A negatively charged aspartate sits in a loop of LptC, a periplasmic lipopolysaccharide export protein from Bacteroidota, beside strands bearing tyrosine, methionine and valine. This site is the target of a nanobody. All structures and binding effects here are computed, and none is measured.

Target sequence: MKIKIILTMLSFAVLIACNTKDNRSFVPGIYINNTSGNYSIADDTLNIQASVGNRFTIERKTGFNLIRNGKKEKREHETESWNAILDEKIGVLTETKRGKSLIFYPDSNMLMIGKRVYKKLN

Starting nanobody: EVQLVESGGGLVQPGGSLRLSCTASGMISGILSMGWYRQAPGNQRELAATISHRGRTEYADSVKGRFTISRDKNTVYLQMNSLKPEDTAVYYCHLVKLREPFEADAYWGQGTQVTVSS

Predicted starting complex, target first:
Amino acid sequence: MKIKIILTMLSFAVLIACNTKDNRSFVPGIYINNTSGNYSIADDTLNIQASVGNRFTIERKTGFNLIRNGKKEKREHETESWNAILDEKIGVLTETKRGKSLIFYPDSNMLMIGKRVYKKLN
Amino acid sequence: EVQLVESGGGLVQPGGSLRLSCTASGMISGILSMGWYRQAPGNQRELAATISHRGRTEYADSVKGRFTISRDKNTVYLQMNSLKPEDTAVYYCHLVKLREPFEADAYWGQGTQVTVSS
């Protein structure tokens, strides 16, 4: 009489609820872009916070080093603040001073400004 | 290096249907989003529909319930039902792909005309 060892895969069938974040709940947070090239090294941080209604504030902090004659120069810092308005249905945040568009990709945990990709930190 | 080939446009009567398709040719990896934008004469180009690499869809209010976006690998489709004269526009395929960890590129098709007229 053979004893069948039933491998009980106690499947924790965690029903992975695909929680696709809505655009509004995804938008607040800290987003980073790190770039380097022949002429500079730059780190760029966007701190996006909800305000009243569909309005948001964005604090941008940039740290960069210029590279001249193959040498990294002293690190410089810049800070800029924007006000922005969200089109929640298409996931686009438009800052009100120059009209720049921040396009959100929640499924990729990021946003874009032009070609620049900003990855969201937890 | 990525080329988008669109088809399916044309002339249709109000209430009719059209199906647009767009195939991305070349070696394609890192696709973040594909979609359709449209531009009527005298207007800015506007989003009609997008689909993410995970299948999340978004639609402009003006087309929601009438248009359906879908994707099969490198091909995106836009099923347009209950077409109205205000849907008359050039429809552009749009693809966003990651190129570097912190840089992405957007690609546009040449556009296909959709005309809804009696």

Numbering is sequential along each chain, without an antibody scheme. Every mutation is in the nanobody and is made on the best design so far.

## Positions 32, 52, 54 and 98

What do p.Leu32Val, p.Ser52Gln, p.Arg54Pro and p.Leu98Tyr do together? The predicted effect is negative. Originally, Leu32 in CDR1 rests on target Met110, Ser52 and Arg54 in CDR2 meet target Asp107, and Leu98 in CDR3 grazes target Val117. The variant has no reliable pose. Disturbing the aspartate's partners may matter, but no mutation is isolated.

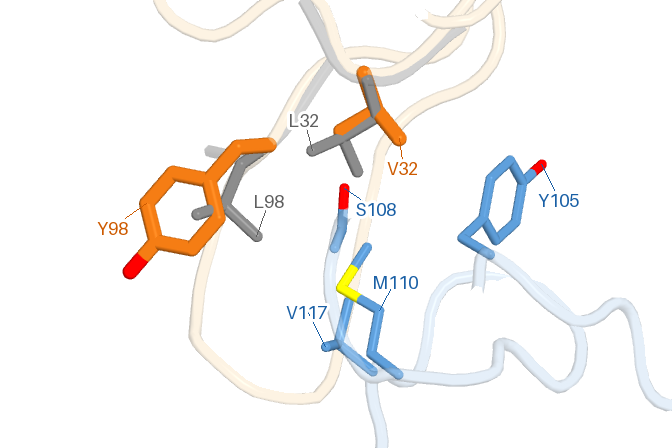
p.Leu98Tyr and p.Leu32Val are overlaid on the earlier pose near Tyr105, Met110 and Val117, with old side chains gray, new ones orange and target residues blue. Only one of the repeated predictions is pictured each time, with dashes for its possible hydrogen bonds; the text follows the consensus of the predictions, so the two can differ.

## Position 58

How does p.Glu58Val fare? It is predicted to be harmless. This CDR2 position trades a hydrogen bond to target Asn23 for nonpolar contact with target Ile90, plausibly an even exchange. The starting design stays the best so far.

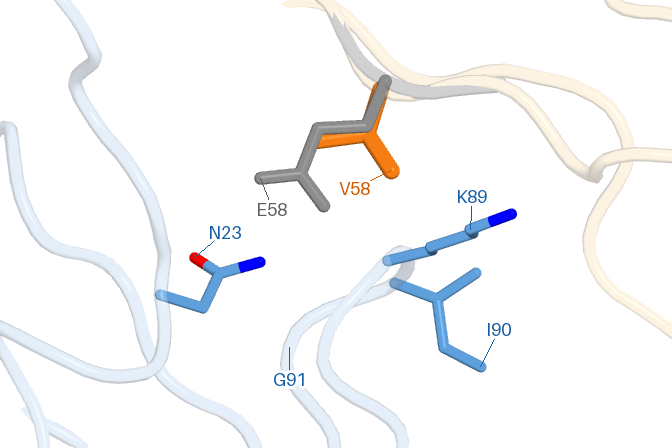
p.Glu58Val is shown with target Asn23, Lys89 and Ile90.

## Positions 58 and 102

What if p.Glu58Val comes with p.Phe102Trp? The pair brings a predicted gain, and both are carried forward. In CDR3, Trp102 keeps phenylalanine's contacts with target Asn33, Asn34 and Lys119 and its backbone hydrogen bonds to Asn33 and Val117. It also reaches target Ile32 and bonds to the backbone of Asn34, which suits indole's larger surface and NH donor.

Binder Leu32 and Leu98 now lean on target Tyr105 and Val117, respectively. Val58 only skims the target and is neutral alone, so tryptophan probably supplies the gain.

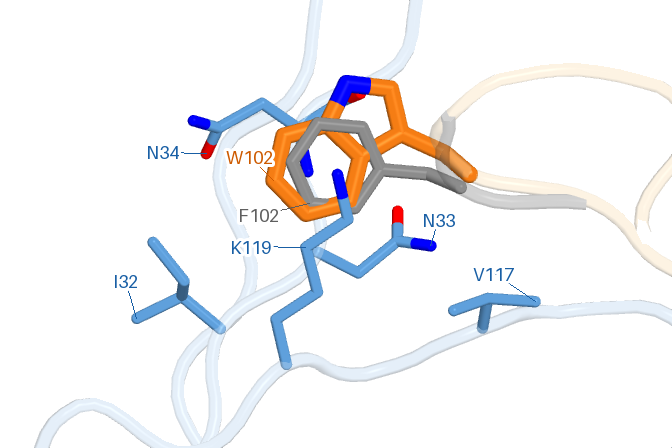
p.Phe102Trp is shown with target Ile32, Asn33, Asn34, Val117 and Lys119.

## Positions 32 and 102

Where do p.Leu32Tyr and p.Trp102Arg lead? Predicted affinity is far lower, and no dependable pose emerges. Tyrosine might crowd leucine's place against target Tyr105 and Met110, while arginine would replace a broad ring with a positive charge beside target Lys119. Either could be responsible.

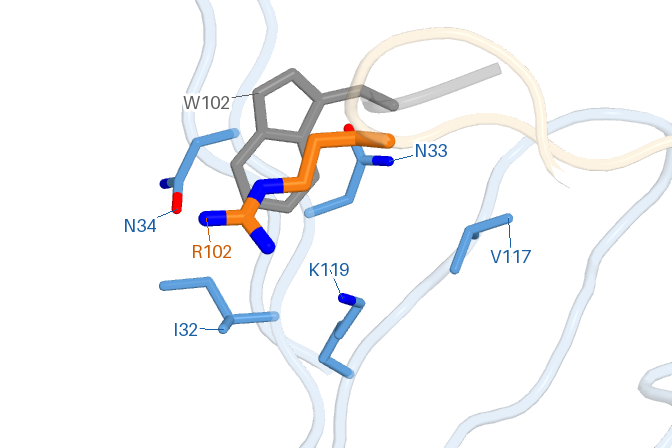
p.Trp102Arg is shown with target Ile32, Asn33, Asn34, Val117 and Lys119.

## Positions 33, 56, 99 and 105

What follows from p.Ser33Ala, p.Arg56Gly, p.Arg99His and p.Asp105Met? The design scores far below the best so far. The nanobody docks differently, with Ala33 leaving target Tyr105 and Gly56 bonding through its backbone to target Arg68, where Arg56 lay against Asp107. Binder Asp105's salt bridge to target Lys115 is gone. Removing Arg99's positive charge near that lysine evidently does not compensate for the other changes.

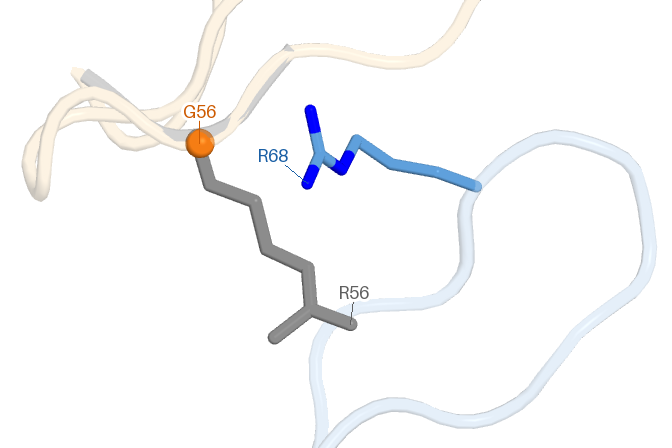
p.Arg56Gly is shown near target Arg68, with the old binder overlaid on the new pose.

## Positions 54 and 103

What is the effect of p.Arg54Lys with p.Glu103Asp? The predicted loss is large, and the pose is unresolved. Binder Arg54 lies against target Asp107, while Glu103 only brushes target Lys115 and Val117. Both charges are preserved, so shape or reach may matter at one or both positions.

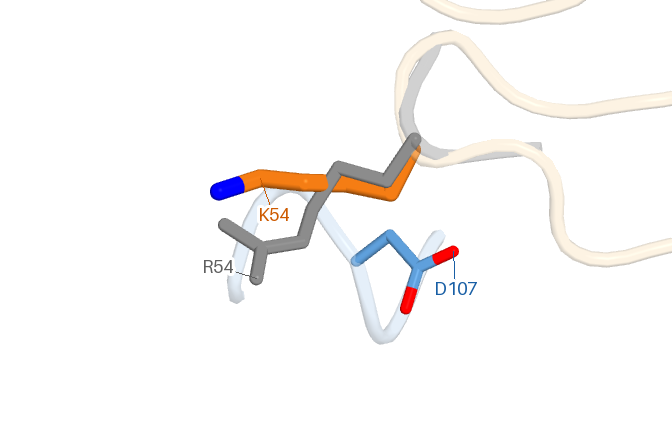
p.Arg54Lys is overlaid on the earlier pose beside target Asp107.

## Positions 53, 54, 96 and 99

How do p.His53Phe, p.Arg54Lys, p.Val96Thr and p.Arg99Phe perform? They are predicted to be very harmful. In a different pose, binder positions 53 and 54 leave target Asp107, and His53's hydrogen bond to target Ser108 disappears, since phenylalanine's ring has no polar atom. Thr96 gives up valine's contact with target Met112, and Phe99 settles on target Arg60 and Arg116. The individual contributions cannot be separated.

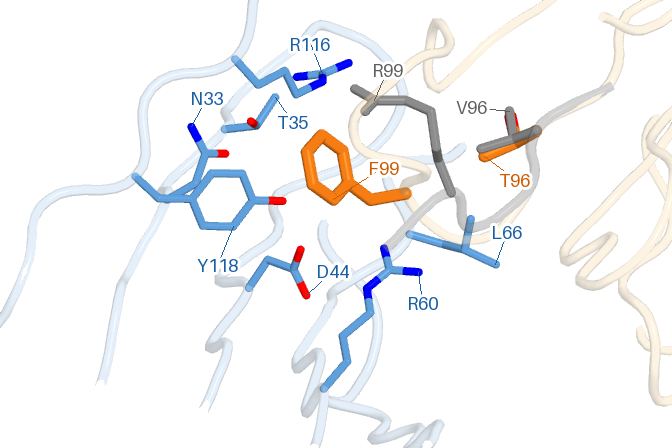
p.Arg99Phe and p.Val96Thr are shown near target Arg60 and Arg116, with the old binder overlaid on the new pose.

## Positions 98, 101, 102 and 104

What happens with p.Leu98Trp, p.Pro101Tyr, p.Trp102His and p.Ala104Glu? The predicted effect is strongly negative, leaving no trustworthy pose. These CDR3 mutations add bulk near target Val117, shrink the ring that covers target Ile32 and Asn34, and put a charge where alanine meets target Met112. Any of them might unsettle the loop.

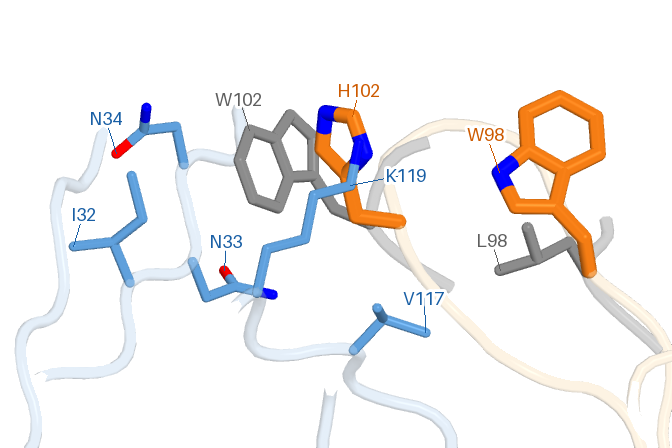
p.Trp102His and p.Leu98Trp are overlaid on the earlier pose near target Ile32, Asn34 and Val117.

## Position 33

What does p.Ser33Arg do? Predicted affinity is higher, making this the best design so far. Arg33 keeps serine's contact with target Tyr105 and adds a hydrogen bond to the backbone of target Phe104. The longer side chain probably helps by reaching an acceptor that serine cannot.

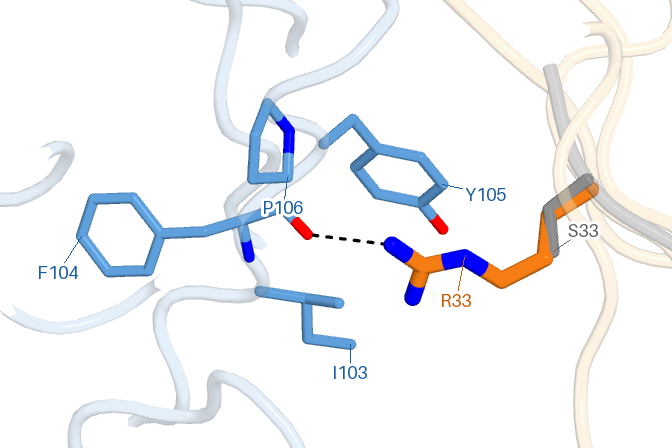
p.Ser33Arg is shown with target Phe104 and Tyr105.

## Positions 32 and 101

How do p.Leu32Val and p.Pro101Ala compare? The design scores about level with the best so far, and neither is kept. Val32 still meets target Tyr105 and Met110, Ala101 grazes target Val117 and Lys119 as proline does, and binder Leu98 picks up target Met110. A smaller aliphatic side chain seems sufficient at position 32.

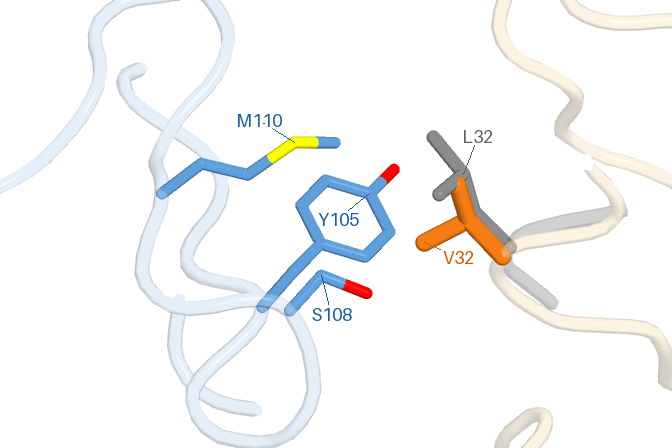
p.Leu32Val is shown with target Tyr105, Ser108 and Met110.

## Position 54

What comes of p.Arg54Tyr alone? It causes a large predicted loss, with no credible pose. A neutral ring replaces the flexible, positive side chain against target Asp107. Lost attraction may contribute, but both lysine designs also fare badly, albeit with other mutations, so arginine's shape may count too.

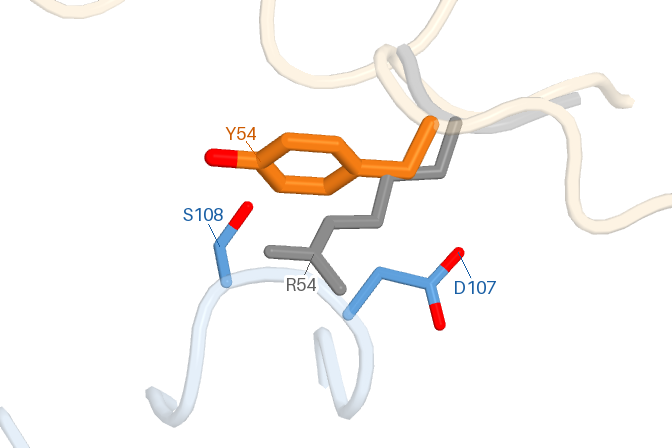
p.Arg54Tyr is shown with target Asp107 and Ser108.

## Position 101

How does p.Pro101Gln fare? The predicted effect is neutral, and proline stays. Like proline and alanine, glutamine makes only glancing contact with target Val117 and Lys119, suggesting a tolerant position at the rim of the interface.

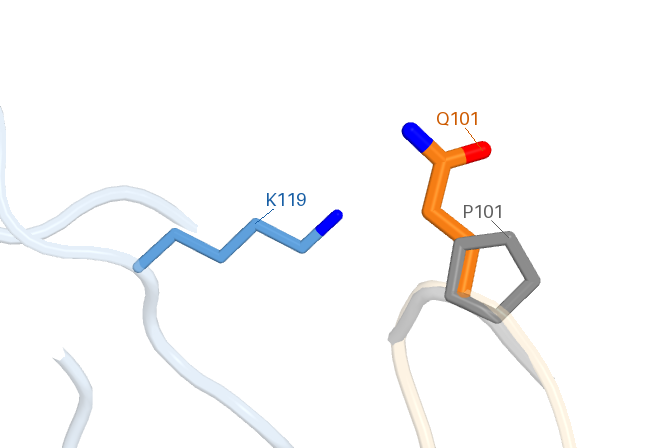
p.Pro101Gln is shown with target Lys119.

## Position 104

What does p.Ala104Gln do? Predicted affinity is much lower, and the nanobody cannot be placed reliably. Ala104 sits against target Met112 while its backbone pairs with that of target Lys115. A long polar side chain probably does not fit so close an approach, which agrees with the earlier glutamate design.

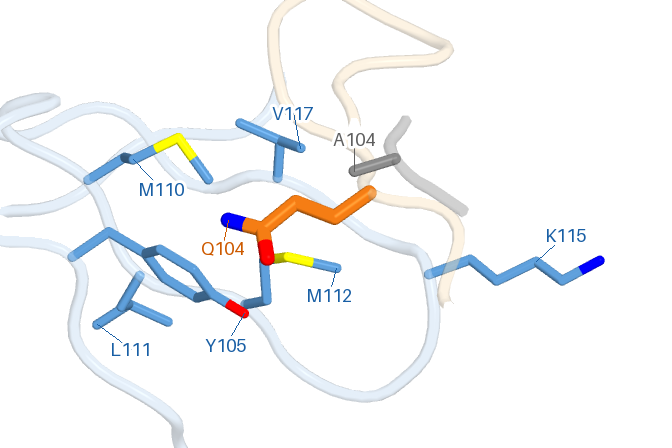
p.Ala104Gln is overlaid on the earlier pose near target Met110, Met112, Lys115 and Val117.

## Positions 33, 52, 98 and 99

What results from p.Arg33Ser, p.Ser52Gly, p.Leu98Pro and p.Arg99Thr? Together they are predicted to be helpful, and all are carried forward. The pose shifts. The restored Ser33 loses the bond to target Phe104, stays on Tyr105 and now hydrogen-bonds to Asp107. Gly52 bonds to that aspartate through its backbone, perhaps letting it approach more closely. Neither Pro98 nor Thr99 holds a lasting contact.

Elsewhere, binder Leu32 gains a backbone bond to target Ser108, and framework Tyr37 and Glu46 meet target Ile90 and Lys89. Binder Leu32, Leu47 and His53 lose their packing against target Tyr105, Ile90 and Asp107, respectively. No single mutation can be credited.

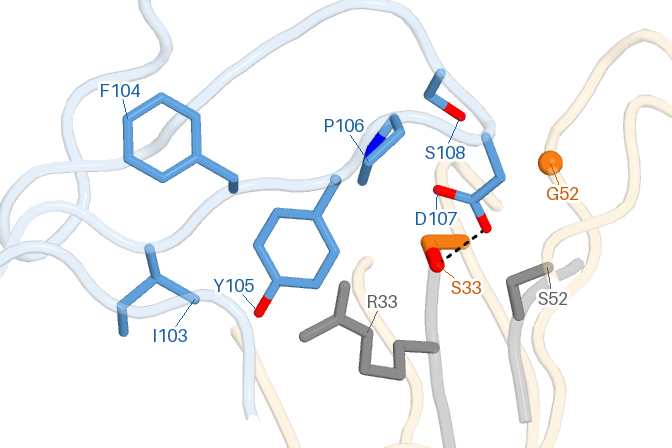
p.Arg33Ser and p.Ser52Gly are shown with target Phe104, Tyr105, Asp107 and Ser108.

## Position 56

What is the effect of p.Arg56Lys? It is predicted to be harmless, and arginine stays. Lysine likewise bonds to the backbone of target Pro106 and lies against Asp107, so either long, positive donor appears to serve.

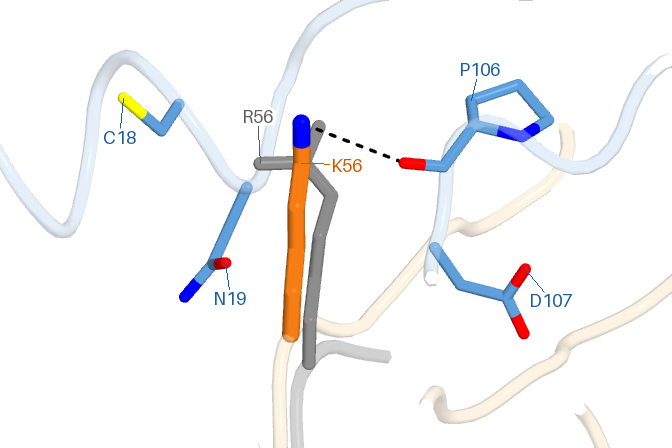
p.Arg56Lys is shown with target Pro106 and Asp107.

## Positions 56 and 102

Where do p.Arg56Ser and p.Trp102Ile lead? The design scores far below the best so far and docks differently. Ser56 bonds to target Arg68 in place of Pro106, and Ile102 merely brushes target Arg116, losing tryptophan's whole network. Either shortened side chain could explain the departure.

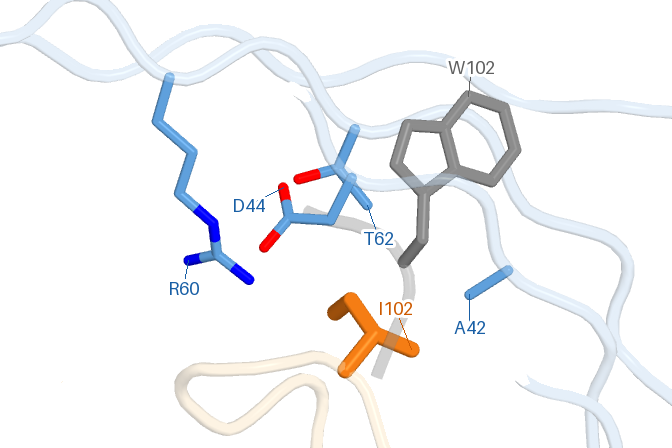
p.Trp102Ile is shown near target Asp44, Arg60 and Thr62, with the old binder overlaid on the new pose.

## What this target wants

The best design overall carries p.Ser52Gly, p.Glu58Val, p.Leu98Pro, p.Arg99Thr and p.Phe102Trp. It scores far above the start, and its predicted interface is confident.

Final nanobody: EVQLVESGGGLVQPGGSLRLSCTASGMISGILSMGWYRQAPGNQRELAATIGHRGRTVYADSVKGRFTISRDKNTVYLQMNSLKPEDTAVYYCHLVKPTEPWEADAYWGQGTQVTVSS

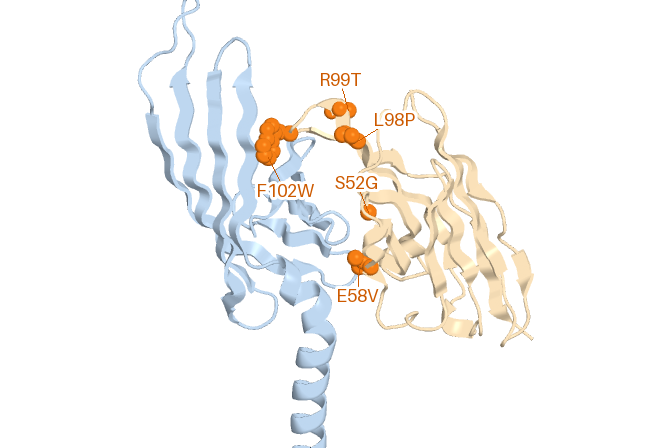
The whole final complex shows the target in pale blue, the nanobody in pale orange and side chains differing from the start as orange spheres.

The predictions favor surrounding target Asp107 with hydrogen bonds, here from binder Ser33, Thr50 and the backbones of Ile51 and Gly52, with arginine or lysine alongside at position 56. Binder Ser33, His94 and Val96 cover target Tyr105, and an aliphatic residue at 32 suits target Met110. Arginine at 33 helps in the earlier pose.

In CDR3, they favor tryptophan at 102 against target Ile32, Asn33, Asn34 and Lys119, and a small alanine at 104 against target Met112, both with backbone pairing to the target. Binder Asp105 adds a salt bridge to target Lys115, while positions 58 and 101 tolerate change.

The clearest mutations to avoid are tyrosine at 54 and glutamine at 104, each predicted to be very harmful alone. Other replacements for Arg54, short residues at 56, and arginine, histidine or isoleucine at 102 also look unfavorable, though they appear only in combinations.